The target is an NlpC/P60 domain-containing protein from the Patescibacteria group, possibly just one domain of it.

Target sequence: MARIKLINQLKLEIEKYLGLPYFTNKPPIKTENNALVGKGDSKEIALTTIELANKLNINLLDLSPIEIYRFQKKHGIGIDCSGLIYHLSNFYYYLKTGKDIKSKLIGTEGKRGPRRLSANLLTGHPNAKEIKNLQDIQTSDLIRMDQGKHVIFIVEKLNNTIYYVHSSEKTKQKGVHYGQIKITNPDKSLKYQQWSDKTIENKKYPSLFNPKLGDGIFRLNCLS

The binder is a helical minibinder of 84 residues.

Starting sequence: MKKVRKKAKELIDEFEKKYEKLRKQHKDDDDEKELAALRLLFLRFFQRQLNRFLKYFKKKNEDIDFDKVKKALTKIFKQLYDRL

Co-folded model of the target and the binder:
Amino acid sequence: MARIKLINQLKLEIEKYLGLPYFTNKPPIKTENNALVGKGDSKEIALTTIELANKLNINLLDLSPIEIYRFQKKHGIGIDCSGLIYHLSNFYYYLKTGKDIKSKLIGTEGKRGPRRLSANLLTGHPNAKEIKNLQDIQTSDLIRMDQGKHVIFIVEKLNNTIYYVHSSEKTKQKGVHYGQIKITNPDKSLKYQQWSDKTIENKKYPSLFNPKLGDGIFRLNCLS
Amino acid sequence: MKKVRKKAKELIDEFEKKYEKLRKQHKDDDDEKELAALRLLFLRFFQRQLNRFLKYFKKKNEDIDFDKVKKALTKIFKQLYDRL
């Protein structure tokens, strides 16, 4: 029961992030609110959204889906790729261990938390180890993309399909969304599989997956 | 018109099912941050379902006052949203 229960709980947590804008902070950073620098969890993001709407006398119920998205993005409310991975990895780690992941990752020590965390740090030594075989993929494994500029969270692998979630600005679908990779060439890297995402230019998304330049599948050592 | 009313009732039933699911998750009435997260999630669910509903009837080329239907459904949703 534990694995199925854990994955179902993870999907409920992911649901809280779906449809949020991609947002990453640009210097100078003038706030201590993680939800305004692309690194807040779902609760911080929701509270910040509601509090700002109230301050501006805006009723969120009067807004369409795109208007809420634009409101959040205009005010710097959203989550970047590493922020999403940190909070989902932390949620899953807590479900498994009862402990916070913060002390187990280089780059999240002390009171800074995930603010300076990057896709490179999450998918590099000493935080992570490469997973070389597609058959070894597990829930919470990470896909390093775009030469370490992007990172994707693997939710589960069922049969020959990998289900993932990420917060993305370089895909046709923006912000936090699900995607999938259908394994059609099991002896080849993810570059040669069928991905559901497209680039902004409507090209195949694996064009941004470059295994010769260090992209791949990685597992956080603390989740091993 | 009869089809619109039937589909609207189905949508309201989906709102109520989602409300009950989220209500079960919200165990501590004083957790302001968790309540905010569940409310925003419920709002996004509503918006997604409403968009599907409106798109369905636009595709069917039915002569519907979409603003009036949208307002009525939003009022029903708001009652559940506020009780969460």

The site is largely helical. It includes the target's charged Glu15, Lys16 and Lys43, a nonpolar stretch around Ala46 and Leu47, and a hydrophobic patch of Leu60, Leu61 and Ile68. All structures and binding effects here are computed, not measured, and may be mistaken. Each round mutates the best design so far, called the reference.

Round 1 combines p.Leu43Ala and p.Tyr81His. The binder's Leu43, in helix 2, rests against the target's Leu60, Leu61 and Ile68, while Tyr81 in helix 3 has no lasting contact. Once this variant is adopted, the binder is predicted to bind more loosely, so the starting design stays. No reliable bound arrangement emerges. Alanine is probably too short to cover the hydrophobic patch, though the histidine may share the blame.

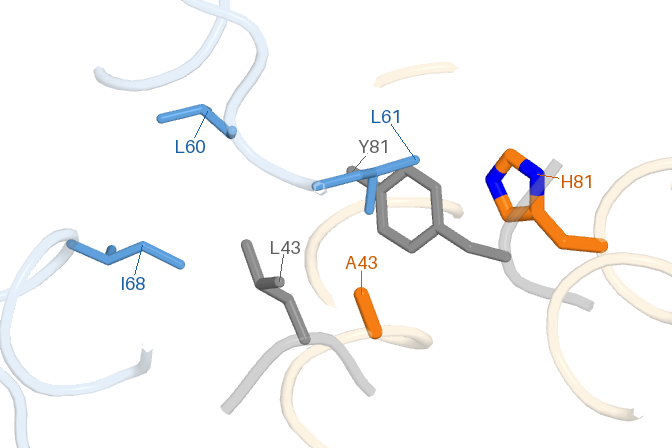
The p.Leu43Ala and p.Tyr81His mutations, with old side chains in gray, new ones in orange and the target's Leu60, Leu61 and Ile68 in blue. The close-ups each come from a single predicted structure, whose polar contacts are dashed; the text goes by what most predictions agree on, which may be fewer bonds.

Round 2 makes p.Lys21Gln in helix 1, where the lysine has no consistent partner on the target. With it, the binder is predicted to bind more avidly, and the variant becomes the reference. Gln21 only grazes the target's Leu12 and Glu15, which explains little. Shedding a positive charge may help near this lysine-rich target.

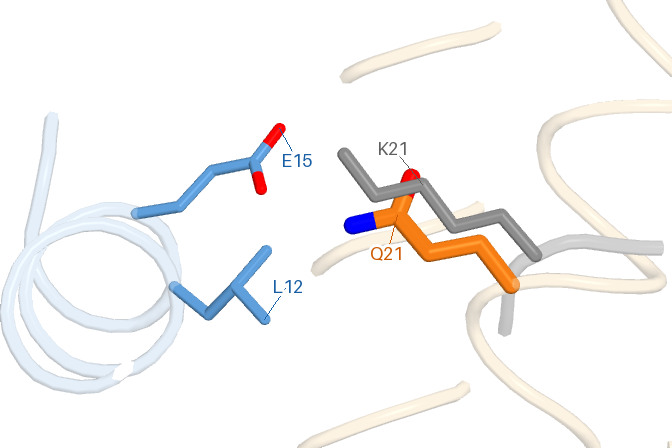
The p.Lys21Gln mutation beside the target's Leu12 and Glu15.

Round 3 makes p.Lys33Gly in helix 2, removing a side chain that lies against the target's Lys43 and Leu47. Carrying it, the binder is predicted to attach far more firmly, and this is the new reference. Gly33 merely brushes those residues. The binder's Glu34 and Ala37 ease away from target Lys43, and Ala37 now meets Lys16 and Ser42. Removing a long, positive side chain beside a target lysine probably lets the helix settle better.

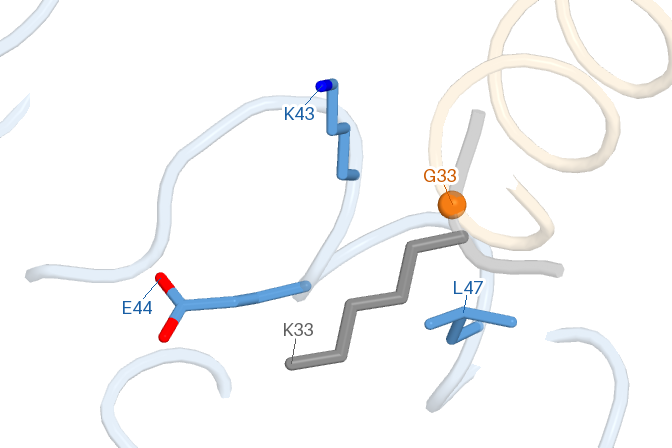
The p.Lys33Gly mutation near the target's Lys43, Glu44 and Leu47.

Round 4 makes p.Thr74Ile at a helix 3 position with no regular target contact. Against the target, the variant is predicted to perform worse than the reference and is dropped. Ile74 finds no partner either, while the binder's Ala37 loses target Lys16. Any effect is presumably indirect.

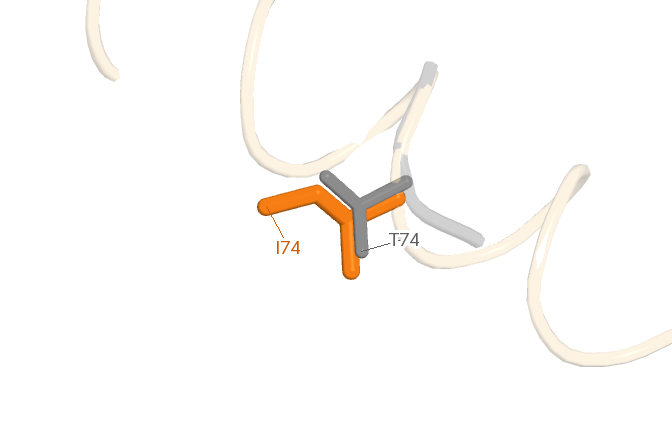
The p.Thr74Ile mutation, with no target residue near enough to draw.

Round 5 pairs p.Ala36Tyr and p.Arg44Lys in helix 2. Ala36 sits against the target's Ala46 and Leu47, and Arg44 hydrogen-bonds to the backbone of its Lys16 and Leu18. The pair is expected to weaken the complex greatly, so the reference stands. Tyr36 reaches further, to target Ile50, but Lys44 gives up the hydrogen bonds and leans on Ile68. The binder's Gln21 gains a hydrogen bond to target Glu15, while Ala37 loses Lys16. Crowding by the ring, lost backbone bonds or both could be responsible.

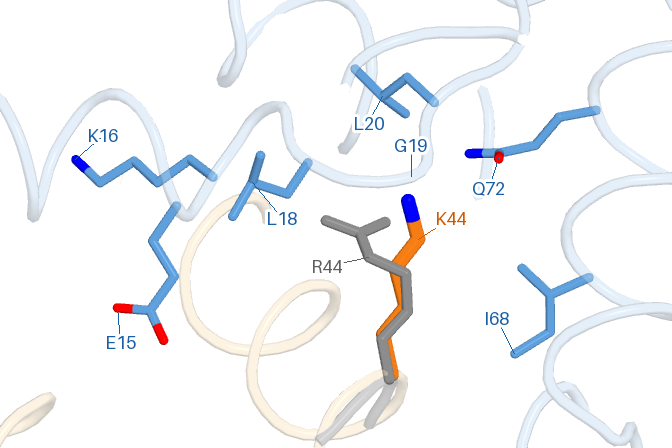
The p.Arg44Lys mutation among target residues including Lys16, Leu18 and Ile68.

Round 6 makes p.Asn51Asp in helix 2, where the asparagine does not engage the target. Predicted affinity roughly holds, and the reference is kept. Asp51 also stays clear, so its charge probably has little to act on.

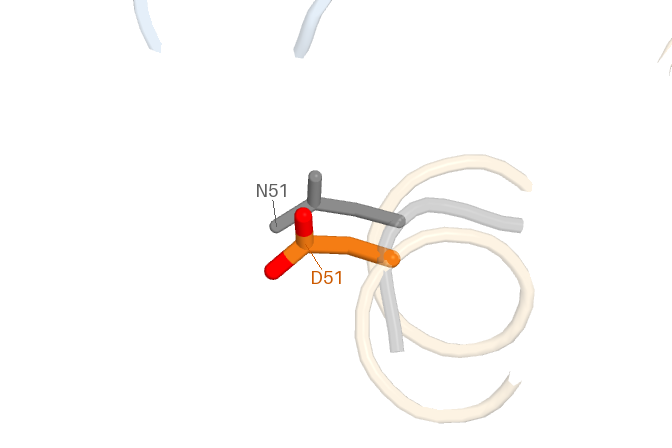
The p.Asn51Asp mutation, with no target residue within drawing range.

Round 7 makes p.Lys18Arg in helix 1, where the lysine forms a salt bridge with the target's Glu15. Once it is adopted, the binder is predicted to bind much as before, so the reference does not change. Arg18 keeps the bridge, with small contact shifts along helix 2. Either positive side chain seems to serve.

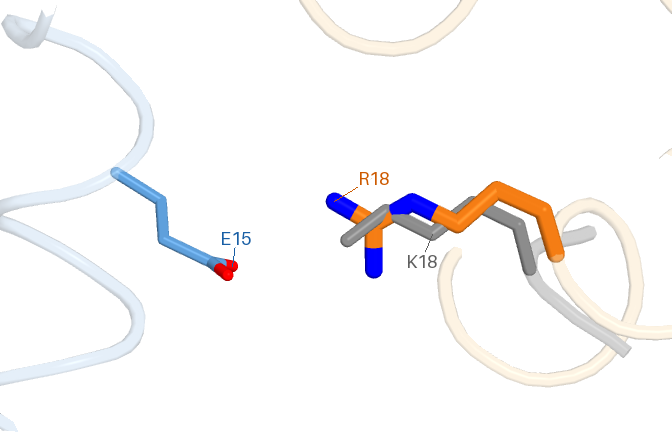
The p.Lys18Arg mutation opposite the target's Glu15.

Round 8 combines p.Glu34Ile and p.Leu43Arg. In the reference model, the binder's Glu34 forms a salt bridge with target Lys16, and Leu43 covers Leu60, Leu61 and Ile68. With both mutations, the binder is expected to bind far less avidly, and they are discarded. The variant cannot be placed on the target with confidence. Burying arginine's charge in a hydrophobic patch is a likely cost, as is losing the salt bridge, but the two cannot be separated.

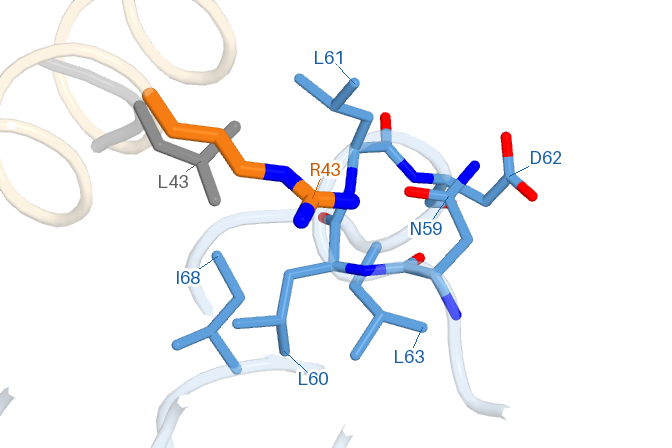
The p.Leu43Arg mutation, laid onto the earlier design's pose, near the target's Leu60, Leu61 and Ile68.

Round 9 pairs p.Leu43Ile and p.Phe46Ala in helix 2. Leu43 touches the same hydrophobic patch, while the binder's Phe46 has no steady hold on the target. Carrying both, the binder is predicted to attach more firmly, making this the reference. Ile43 retains Leu60, Leu61 and Ile68, the new alanine stays out of contact, and the binder's Gln47 gains a contact with target Leu63. Isoleucine preserves the leucine's size and nonpolar character, but either mutation could supply the gain.

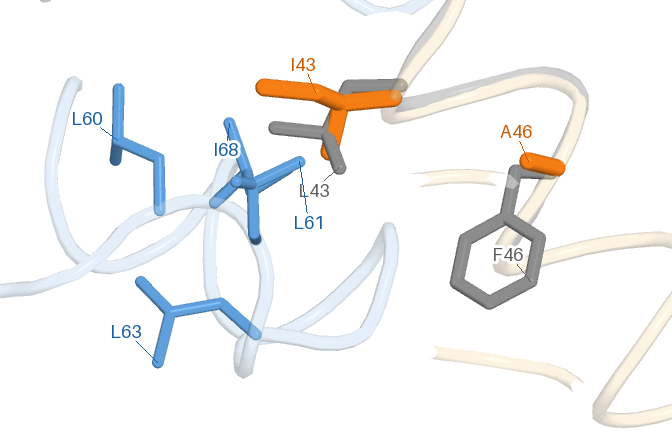
The p.Leu43Ile and p.Phe46Ala mutations by the target's Leu60, Leu61, Leu63 and Ile68.

Round 10 combines p.Leu38Val and p.Leu41Gln in helix 2. Leu38 just skims the target's Lys16, and Leu41 lies against Glu15 and Lys16. Against the target, this variant is predicted to perform far worse than the reference and is set aside. Val38 loses contact, and Gln41 hydrogen-bonds to Glu15 but lets go of Lys16. The binder's Ala37 also loses Lys16 and Ser42. Leucines can cover the carbon stems of charged residues, and a new hydrogen bond may be poor compensation for that cover.

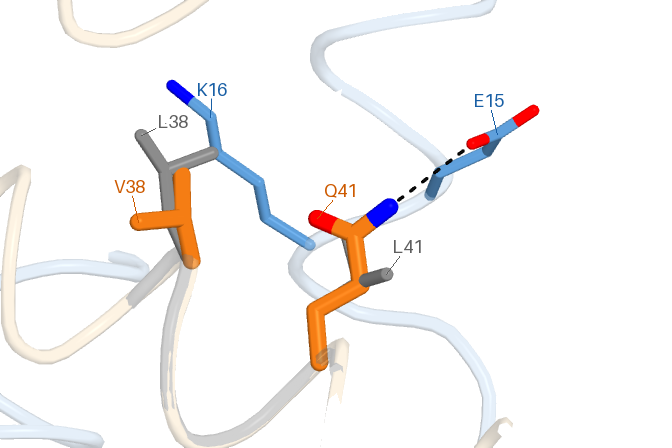
The p.Leu41Gln and p.Leu38Val mutations near the target's Glu15 and Lys16.

Round 11 pairs p.Gln25Glu with p.Arg44Lys. The binder's Gln25, in helix 1, touches target Leu12, and Arg44 bonds to the backbone of Lys16 and Leu18. The pair is expected to weaken the complex and is not kept. Glu25 still touches Leu12. Lys44 keeps the bond to Leu18 and contacts Ile68, but misses Lys16, as does the binder's Ala37. Arginine's branched tip probably spans these backbone oxygens better, although neither round with Lys44 tests it alone.

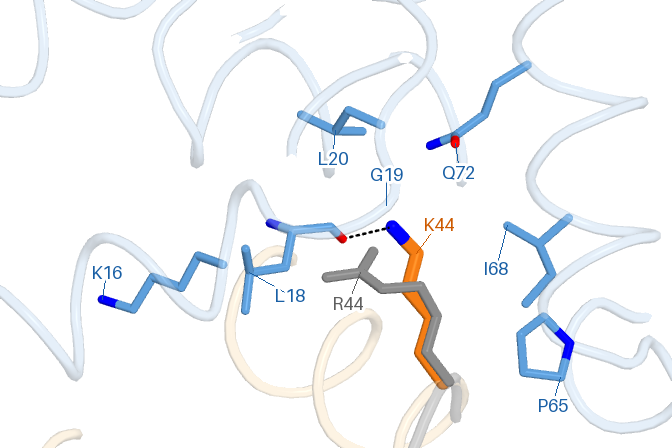
The p.Arg44Lys mutation with nearby target residues including Lys16, Leu18 and Ile68.

Round 12 makes p.Leu40Phe in helix 2, where the leucine nestles against the target's Ala46 and Thr49. As a result, predicted affinity falls sharply, and the leucine stays. Phe40 additionally reaches target Leu60, Ile68 and Gln72, but the binder's Ala37, Gln47 and Tyr81 lose Lys16, Ser64 and Leu61, respectively. The ring probably wedges the surfaces apart, so touching more residues need not mean a better fit.

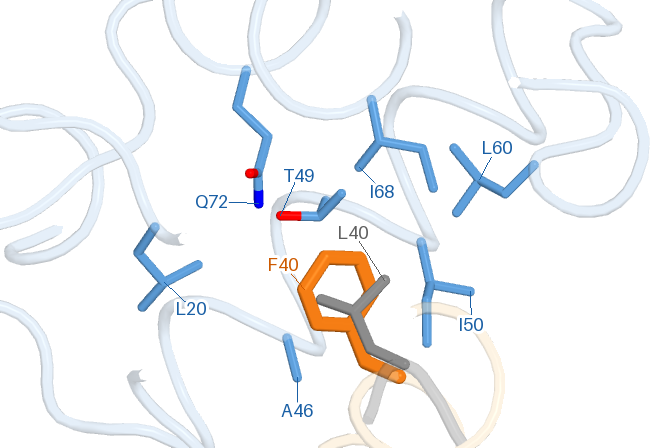
The p.Leu40Phe mutation amid target residues including Ala46, Thr49, Leu60, Ile68 and Gln72.

Round 13 makes p.Glu34Trp, replacing a helix 2 glutamate that now only brushes the target's Lys43. Once it is adopted, the binder is predicted to bind far more loosely, and the reference remains. There is no trustworthy model of the complex to inspect. Like the isoleucine of round 8, tryptophan removes a negative charge near target lysines, and its bulk may add to the cost.

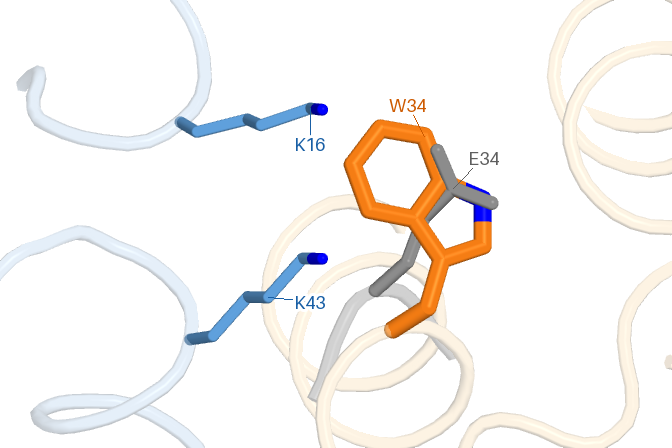
The p.Glu34Trp mutation near the target's Lys16 and Lys43.

Round 14 makes p.Gly33Lys, restoring the original residue where glycine lightly touches the target's Lys43 and Leu47. With it, the binder is expected to bind far less avidly, so glycine is retained. Lys33 presses on both residues again, and the binder's Ala37 shifts from Lys16 and Ser42 back to target Lys43. This mirrors round 3, supporting the idea that lysine's bulk or charge displaces the helix.

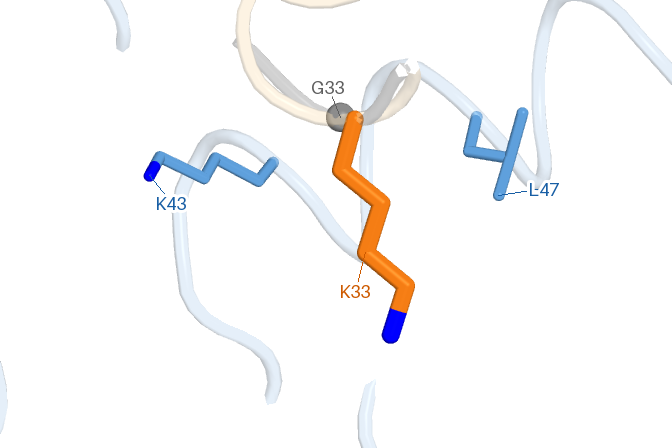
The p.Gly33Lys mutation next to the target's Lys43 and Leu47.

Round 15 makes p.His26Phe in the loop after helix 1, where the histidine has no stable target contact. Carrying it, the binder is predicted to attach with about equal firmness, and the reference is unchanged. Phe26 makes no steady contact either. A salt bridge appears between the binder's Glu34 and target Lys16, without evident benefit.

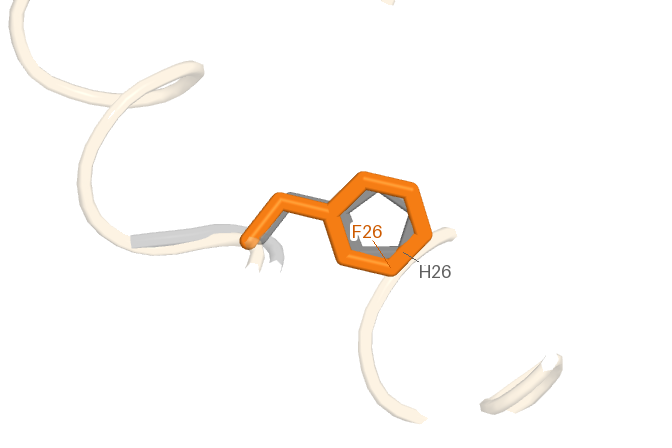
The p.His26Phe mutation, with no target residue close enough to show.

The best design is the round 9 variant, carrying p.Lys21Gln, p.Lys33Gly, p.Leu43Ile and p.Phe46Ala. It is predicted to bind far better than the starting design, with a confidently modelled interface.

Final sequence: MKKVRKKAKELIDEFEKKYEQLRKQHKDDDDEGELAALRLLFIRFAQRQLNRFLKYFKKKNEDIDFDKVKKALTKIFKQLYDRL

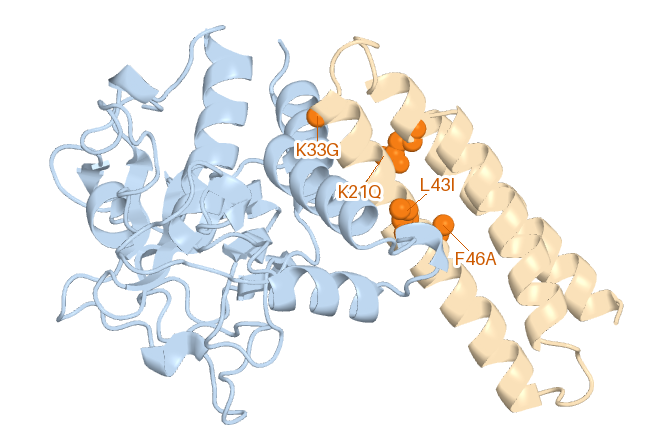
The final complex, with the target in pale blue, the binder in pale orange and side chains that differ from the start as orange spheres.

The predictions favor a binder whose helix 2 lies snugly along the target. That means glycine rather than lysine at binder position 33, and probably small residues at 36 and 37. Medium-sized aliphatic side chains suit position 40 against target Ala46 and Thr49, position 41 against Glu15 and Lys16, and position 43 against Leu60, Leu61 and Ile68. The binder's Phe77, Lys78 and Tyr81 also flank target Leu61.

Around this core, the predictions favor arginine at binder position 44 for the target's backbone, lysine or arginine at 18 for Glu15, glutamine over lysine at 21, and glutamate at 34 near the target's lysines. The modelled interface also has the binder's Asp31 paired with target Lys43 and Gln47 bonded to the backbone of Leu61, though neither was mutated.

The clearest things to avoid are lysine at binder position 33, phenylalanine at 40 and tryptophan at 34. Paired mutations also caution against a large ring at 36, a polar residue at 41, lysine at 44, and a very small or charged residue at 43.